The target is the bacterial Stage V sporulation protein S.

Target sequence: MEMLKVSANSNPKSVAGALAAVLREEGSAELQSVGAGAVNQAVKAIAIVRGFVAPNGMDLITIPAFVEIEIGGEERTAIKFIIEQR

Starting binder sequence: MSREEEEELFEAAYDAVQELRRQGVSAEDAVKIVMAVLEAEKKLARGDPELREIFELLIEFLKIYAENQ

Here is the predicted structure of the unmutated complex.
């Protein structure tokens, strides 16, 4: 499962483009977001990607989960979005 | 620009990368080549803010996609 990192400065359209490519290649994807700004951009990208992949017949579900990650030797709580087809 | 037009542009950039890979270029190098072309096109579009924004979207798409490679 491929994981895409999203930041508060990410453009949701560009994230959605990458997400669509991964979904077409792998059938599922994950987004990783740290902080409220990144979460906002991730959710926007997920909403946008539904339109990009609808012509492919993909009907997506999204499962948010807390994960612990390490940044610069420090543990941080992030939100992972698991995106799958139903 | 419509969402359909945006998707077509993302697909075009993706297809360019995949064609280079099919020709034997590494995934990393294929992305760098396509991004270099898009950066040059963005510089040529300095008088057209909408066109520059399109190139910025495509460059960011490839950066995000390449992190997955």
């Amino acid at each position: 499962m491929e994981m895409l990192k999203v930041s508060a400065n990410s453009n949701p359209k560009s994230v959605a483009g990458a997400l669509a490519a991964v979904l077409r290649e792998e059938g599922s994807a994950e987004l990783q977001s740290v902080g409220a700004g990144a979460v906002n951009q991730a959710v926007k990208a997920i909403a946008i990607v539904r339109g990009f992949v609808a012509p492919n017949g993909m009907d997506l579900i999204t499962i948010p989960a807390f994960v612990e990650i390490e940044i610069g030797g420090e543990e941080r709580t992030a939100i992972k979005f698991i995106i799958e087809q139903r | 620009m419509s969402r359909e037009e945006e998707e077509e542009l993302f697909e075009a950039a993706y297809d360019a990368v995949q064609e280079l890979r099919r020709q034997g270029v590494s995934a990393e190098d294929a992305v760098k080549i396509v991004m270099a072309v898009l950066e040059a096109e963005k510089k040529l579009a300095r008088g057209d803010p909408e066109l520059r924004e399109i190139f910025e979207l495509l460059i960011e798409f490839l950066k995000i996609y390449a992190e997955n490679q």

Every structure and every effect on binding described here is a computational prediction, not a measurement.

Trial 1. Does changing the binder's Arg3 to Glu and Leu57 to Ile cost us anything in binding?

Result: No, predicted binding improves, and both edits enter the running best. In the binder's third helix, Ile57 keeps leucine's contacts with target Asn11 and Lys13 and the backbone hydrogen bond to Ser14, and now also nestles against that serine. In the first helix, Arg3 grazes target Phe52, while Glu3 has no steady partner. Isoleucine's branching near the backbone may fit better, though either edit could be responsible.

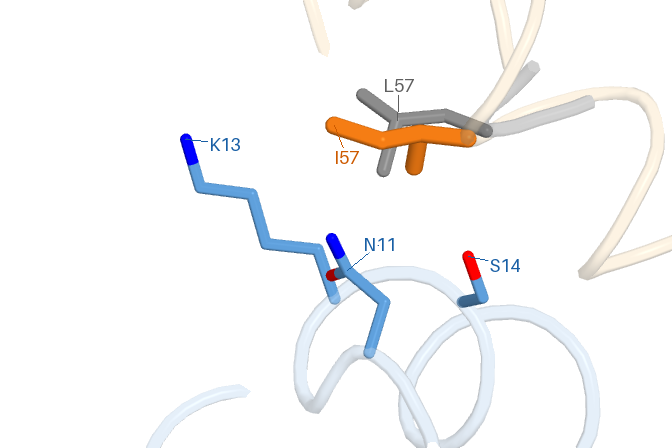
Leu57 to Ile, with the old side chain gray, the new one orange, and target Asn11, Lys13 and Ser14 blue. These views use one predicted model apiece and draw its polar contacts as dashes; only those that persist from model to model count as bonds in the text.

Trial 2. What would you expect from changing the binder's Phe61 to Tyr?

Result: Expect much weaker binding, so the edit is dropped. Phe61, in the third helix, lies against target Ser14, Gly17 and Ala18; with tyrosine, the binder cannot be placed reliably. Such small residues let a ring sit close to the target helix, probably leaving little room for an added hydroxyl.

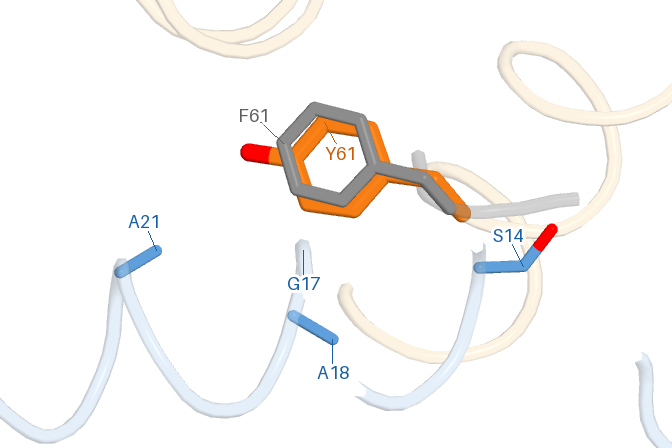
Phe61 to Tyr beside target Ser14, Gly17, Ala18 and Ala21.

Trial 3. What do the binder edits Phe10 to Lys and Ile64 to Val do to the interaction?

Result: They are predicted to loosen it greatly, and neither is kept. From the first helix, Phe10 meets target Lys13, Gly17 and Phe52; from the third, Ile64 covers target Ser14, Val15 and Ala18. The variant has no dependable bound arrangement. Lysine replaces a hydrophobic ring with a positive charge near target Lys13, and valine offers less nonpolar surface, so either could hurt.

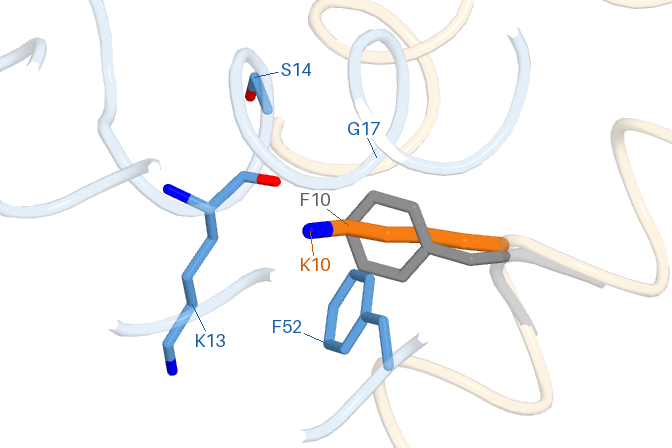
Phe10 to Lys, overlaid on the earlier pose, with target Lys13, Ser14, Gly17 and Phe52.

Trial 4. Is there a binding cost to changing the binder's Arg52 to Glu and Asn68 to Ser?

Result: No, the pair gains predicted binding and is carried forward. Both sit in the third helix, where position 52 has no lasting target contact before or after. Asn68 touches target Glu2 and Leu4, while the smaller serine touches only Leu4. These contacts do not explain the gain.

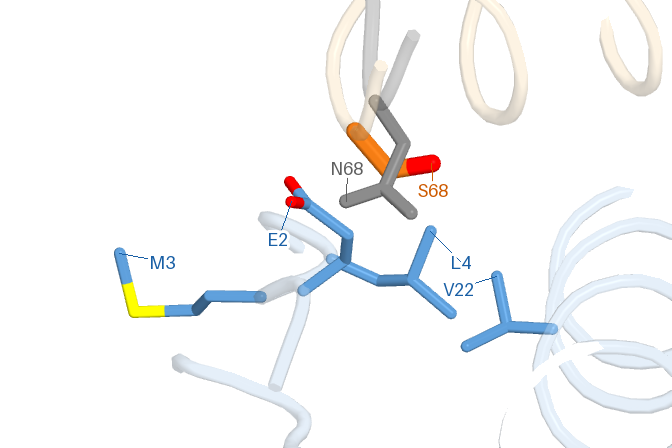
Asn68 to Ser near target Glu2, Met3, Leu4 and Val22.

Trial 5. What would you expect if the binder took Ile57 to Leu and Ser68 to Asn?

Result: Expect far weaker binding; the running best stands. Leu57 keeps target Asn11 and the backbone hydrogen bond to Ser14, but no longer fits against Lys13 and Ser14. Asn68 only brushes target Leu4, where serine sits snugly. Elsewhere, binder Phe10 gains contact with target Ser14 and binder Glu11 forms a salt bridge with target Arg24, apparently too little to offset the looser third helix.

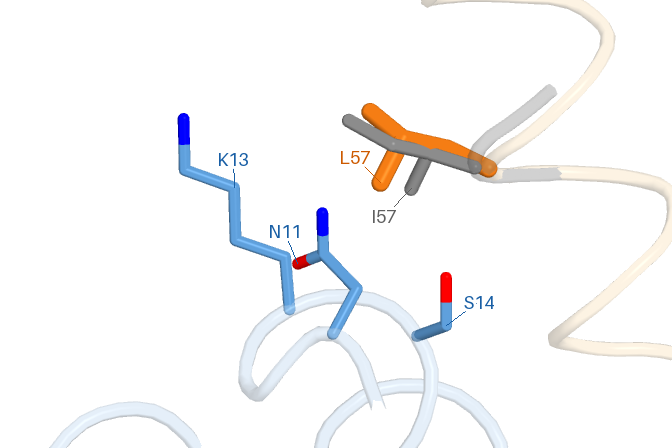
Ile57 to Leu beside target Asn11, Lys13 and Ser14.

Trial 6. How does the interaction respond to Glu60 to Asp, Phe61 to Leu and Tyr65 to His in the binder's third helix?

Result: The modelled interaction loosens sharply, and all three are discarded. Glu60 hydrogen bonds to the backbone of target Asn11, Phe61 covers the patch around target Gly17, and Tyr65 rests on target Ala21 and hydrogen bonds to Glu25. The smaller replacements may fall short of these partners, but the variant's placement is too uncertain to tell.

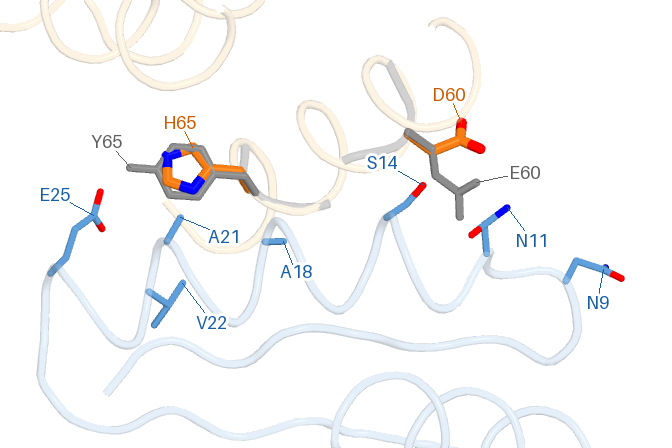
Tyr65 to His and Glu60 to Asp, overlaid on the earlier pose, with target residues including Asn11, Ser14, Ala21 and Glu25.

Trial 7. Do we give up any binding by changing the binder's Glu6 to Phe and Glu60 to Lys?

Result: Yes, much of the predicted binding is lost, so both glutamates stay. Glu6, in the first helix, forms a salt bridge with target Lys13 that phenylalanine cannot make. Lysine at 60 reverses the charge of the residue that bonds to the backbone of target Asn11. Either change might explain why no convincing complex emerges.

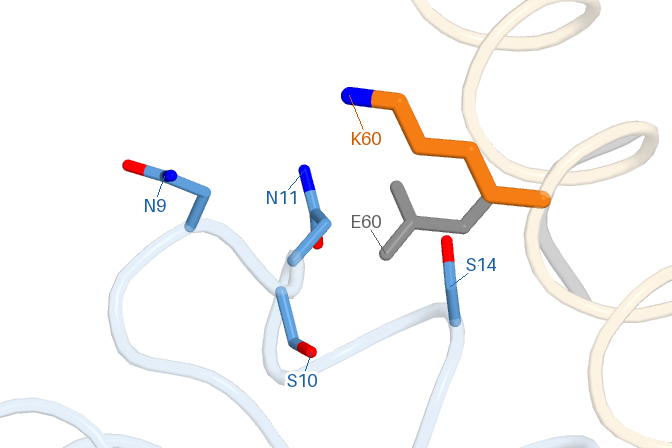
Glu60 to Lys, overlaid on the earlier pose, with target Asn9, Ser10, Asn11 and Ser14.

Trial 8. What would you expect from the binder edit Ser68 to Asn alone?

Result: Expect weaker binding, so serine remains. Both side chains contact target Leu4, which leaves the reason unclear. Still, this isolated edit suggests that serine contributes to the gain in trial 4, and that Leu57 adds to the larger loss in trial 5.

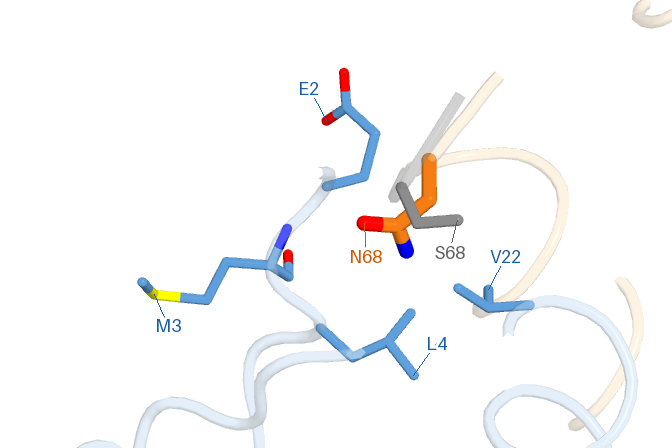
Ser68 to Asn near target Glu2, Met3, Leu4 and Val22.

Trial 9. What happens to the interaction when the binder takes Ile57 to Gln and Ser68 to Tyr?

Result: Nothing notable; the predicted interaction holds, and the running best is unchanged. Gln57 retains target Asn11, Lys13 and the backbone hydrogen bond, but loses the close fit against Ser14. Tyr68 reaches beyond target Leu4 to Glu2, Val22 and Glu26, hydrogen bonding to the last. A gain may cancel a loss, or both edits may be neutral.

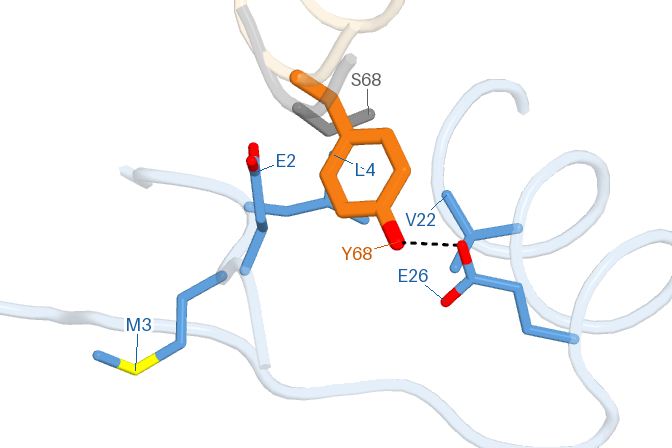
Ser68 to Tyr with target Glu2, Met3, Leu4, Val22 and Glu26.

Trial 10. Does changing the binder's Ile57 to Ser and Ser68 to Lys cost any binding?

Result: Yes, computed binding falls steeply, and the pair is set aside. The binder no longer has a well-defined position on the target. Serine may be too small to replace isoleucine against target Asn11, Lys13 and Ser14, while lysine brings a charge toward the nonpolar target Leu4. Their effects cannot be separated here.

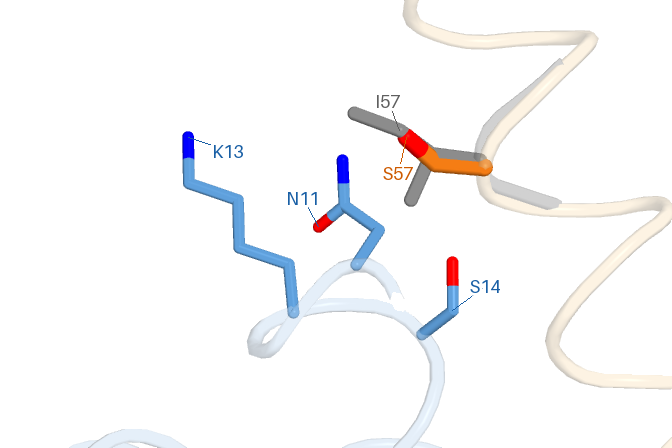
Ile57 to Ser, overlaid on the earlier pose, with target Asn11, Lys13 and Ser14.

Trial 11. What should we expect from Phe61 to Leu and Ser68 to Asn in the binder?

Result: Expect much weaker binding, with neither edit kept. Asn68, next to target Leu4, is unfavorable alone, but this loss is larger and leaves no trustworthy bound structure. That implicates Leu61, whose branched side chain probably covers target Ser14, Gly17 and Ala18 less well than a flat ring.

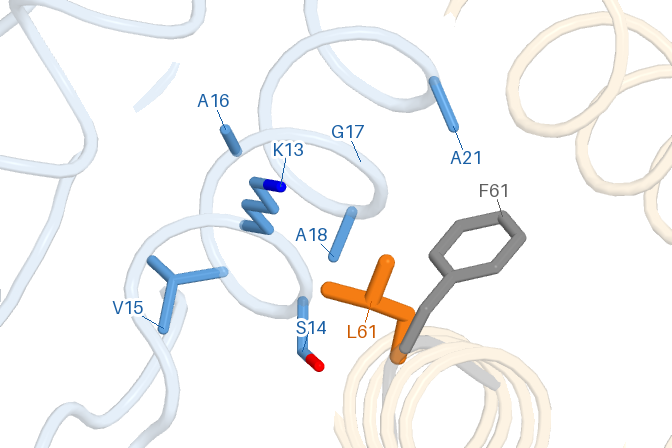
Phe61 to Leu, overlaid on the earlier pose, with target residues including Ser14, Gly17 and Ala18.

Trial 12. What do the binder edits Glu6 to Gln and Phe61 to Met do to the interaction?

Result: They loosen it greatly in the prediction, and both are dropped. Neutral Gln6 turns the salt bridge with target Lys13 into a hydrogen bond. Met61 still meets target Ser14, Gly17 and Ala18, but with a flexible chain in place of a rigid ring. Keeping the same neighbors seems insufficient when charge and shape change.

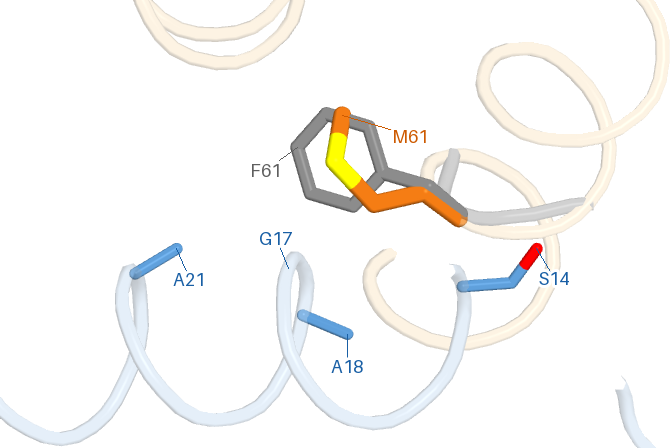
Phe61 to Met beside target Ser14, Gly17, Ala18 and Ala21.

Trial 13. Does changing the binder's Glu7 to Phe cost us anything?

Result: No, predicted binding strengthens, and Phe7 joins the running best. Glu7, in the first helix, only skims target Phe52, whereas the new ring settles against both Ala20 and Phe52. This nonpolar patch likely suits a hydrophobic partner better than a carboxylate. Binder Glu11 also gains a salt bridge with target Arg24, which may help.

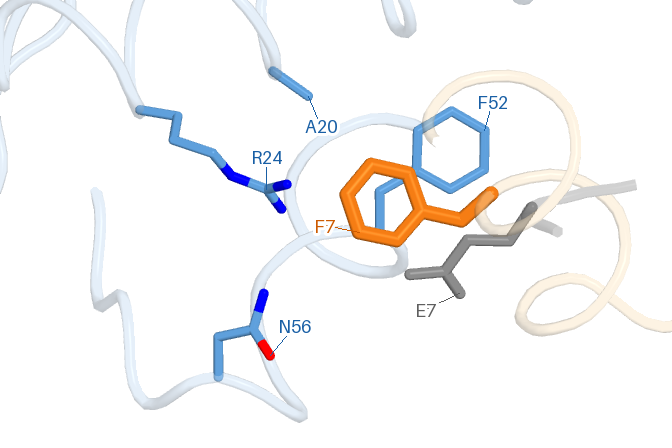
Glu7 to Phe with target Ala20, Arg24, Phe52 and Asn56.

Trial 14. What would you expect if Glu3 to Gln, Phe7 to Ile and Phe61 to Tyr were applied to the binder?

Result: Expect far weaker binding; none is retained. In the running best, Glu3 now lies against target Gly51 and Phe52, Phe7 against target Ala20 and Phe52, and Phe61 over target Gly17. The variant cannot be positioned with any certainty. Tyr61 alone has that effect in trial 2, so we learn little about the other two edits.

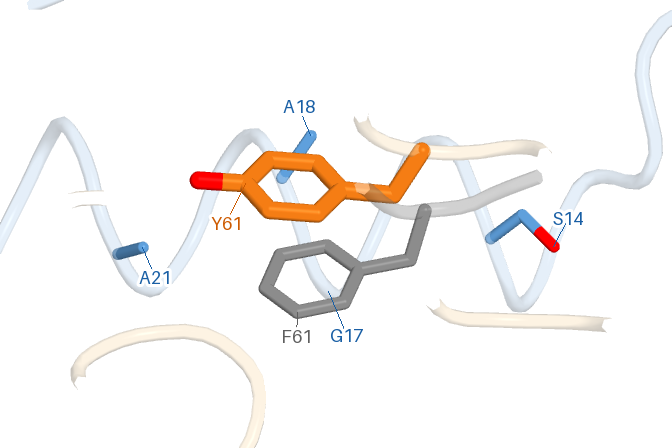
Phe61 to Tyr near target Ser14, Gly17, Ala18 and Ala21.

Trial 15. Is any binding lost with the binder edits Glu8 to Arg and Lys43 to Glu?

Result: No, computed binding improves, and both are kept. Neither position 8, in the first helix, nor 43, in the second, touches the target consistently before or after. The charge reversals might act within the binder, but the interface contacts offer no explanation.

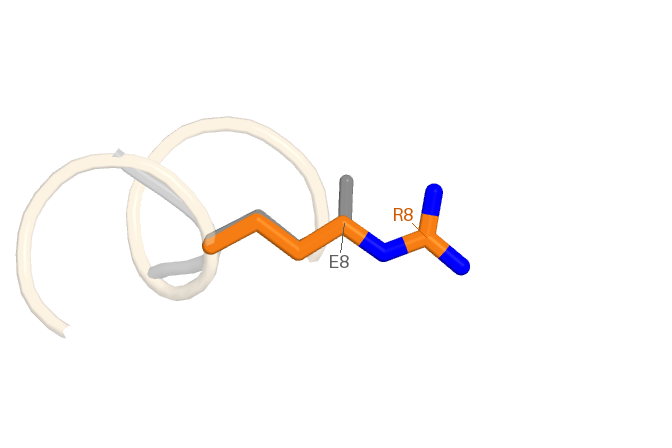
Glu8 to Arg, with no target residue close enough to be drawn.

Trial 16. What would you expect from Ala27 to Leu, Val37 to Ile and Ala40 to Lys in the binder's second helix?

Result: Expect stronger binding, and all three are carried forward. None of these residues, old or new, has a steady target contact, although binder Ile57 regains a contact with target Asn11 seen in earlier models. The larger side chains may brace the fold behind the interface, but no single edit can be credited.

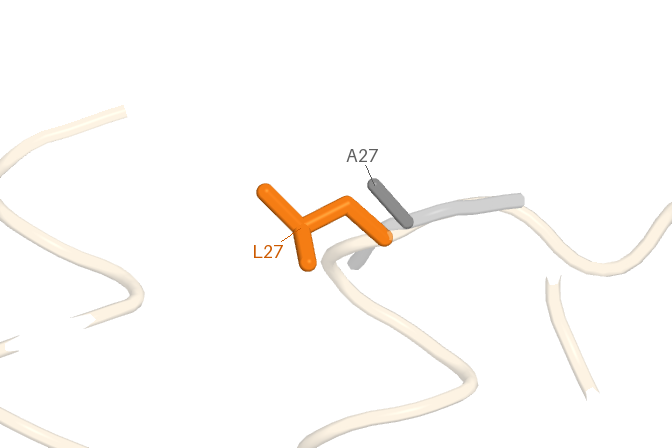
Ala27 to Leu, with no target residue near enough to show.

Trial 17. How do the binder edits Glu60 to His and Gln69 to Asn affect the interaction?

Result: The predicted interaction loosens severely, and both are discarded. Glu60 lies against target Asn11 and Ser14 and bonds to the Asn11 backbone, while Gln69, at the binder's tail, only grazes target Glu2, Val22 and Glu25. The variant yields no reliable complex. Losing Glu60 seems the likelier cause, though that edit is not isolated.

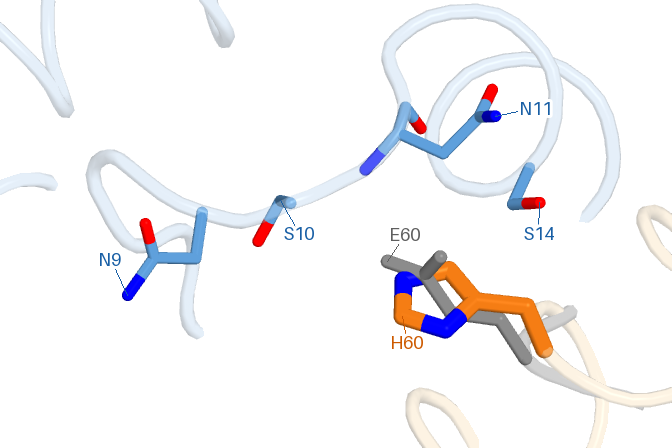
Glu60 to His beside target Asn9, Ser10, Asn11 and Ser14.

Trial 18. Does changing the binder's Glu3 to His and Glu11 to Phe carry a binding cost?

Result: Yes, a large predicted one, so the running best stands. Position 3 brushes target Gly51 and Phe52 either way. Further along the first helix, Phe11 spreads over target Ala20, Ala21 and Arg24, but the salt bridge to that arginine disappears, and binder Tyr14 loses contact with it too. The added nonpolar contact probably fails to repay those losses, though His3 may contribute.

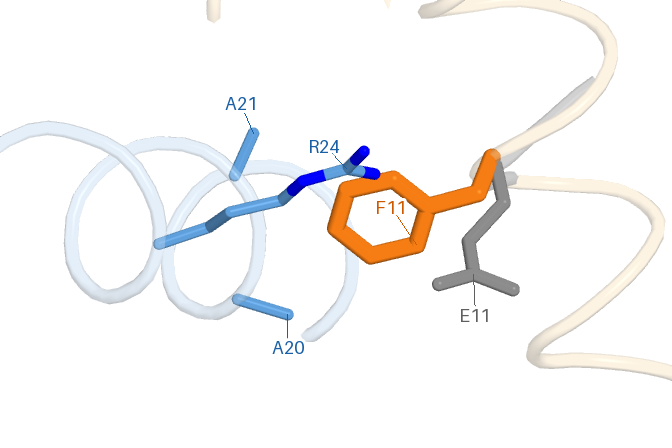
Glu11 to Phe with target Ala20, Ala21 and Arg24.

The best design overall comes from trial 16 and is predicted to bind far better than the start. It carries Arg3 to Glu, Glu7 to Phe, Glu8 to Arg, Ala27 to Leu, Val37 to Ile, Ala40 to Lys, Lys43 to Glu, Arg52 to Glu, Leu57 to Ile and Asn68 to Ser.

Final binder sequence: MSEEEEFRLFEAAYDAVQELRRQGVSLEDAVKIVMAILEKEKELARGDPELEEIFEILIEFLKIYAESQ

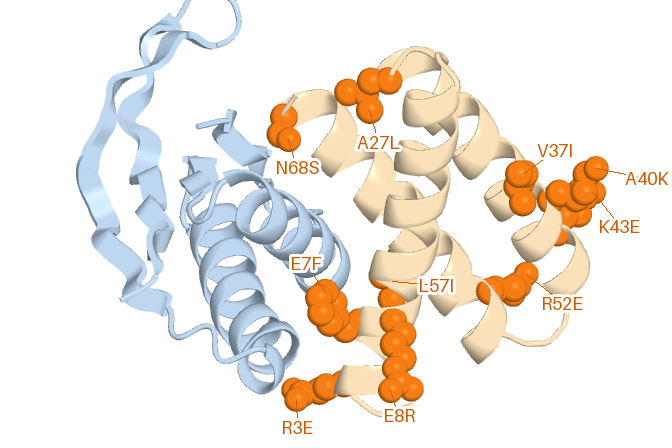
The whole final complex, with the target pale blue, the binder pale orange, and side chains that differ from the start as orange spheres.

The predictions favor a binder whose first and third helices lay hydrophobic side chains over the small residues of the target helix spanning Lys13 to Glu25. At the center, binder Phe61 covers target Ser14, Gly17 and Ala18, flanked by binder Phe10 and Ile64. A plain aromatic ring appears best at 61: tyrosine fares badly alone, as do leucine and methionine alongside other edits. At binder position 7, phenylalanine is favored over glutamate against target Ala20 and Phe52.

Around this core, the favored design matches polar partners. Binder Glu6 pairs with target Lys13, binder Glu11 and Asp15 with target Arg24, binder Glu60 with the backbone of target Asn11, and binder Tyr14 and Tyr65 with target Glu25. Support for these comes from modelled contacts and combined edits, so their individual worth is less certain. Isoleucine appears preferable to leucine at binder position 57, and serine to asparagine at 68, although Gln57 with Tyr68 does about as well.

The predictions argue against altering the binder's Phe61, putting charge into the hydrophobic core, or trading away the glutamates at 6, 11 and 60, even for broader contact. With those features in place, they also favor some edits away from the interface, for reasons the contacts do not reveal.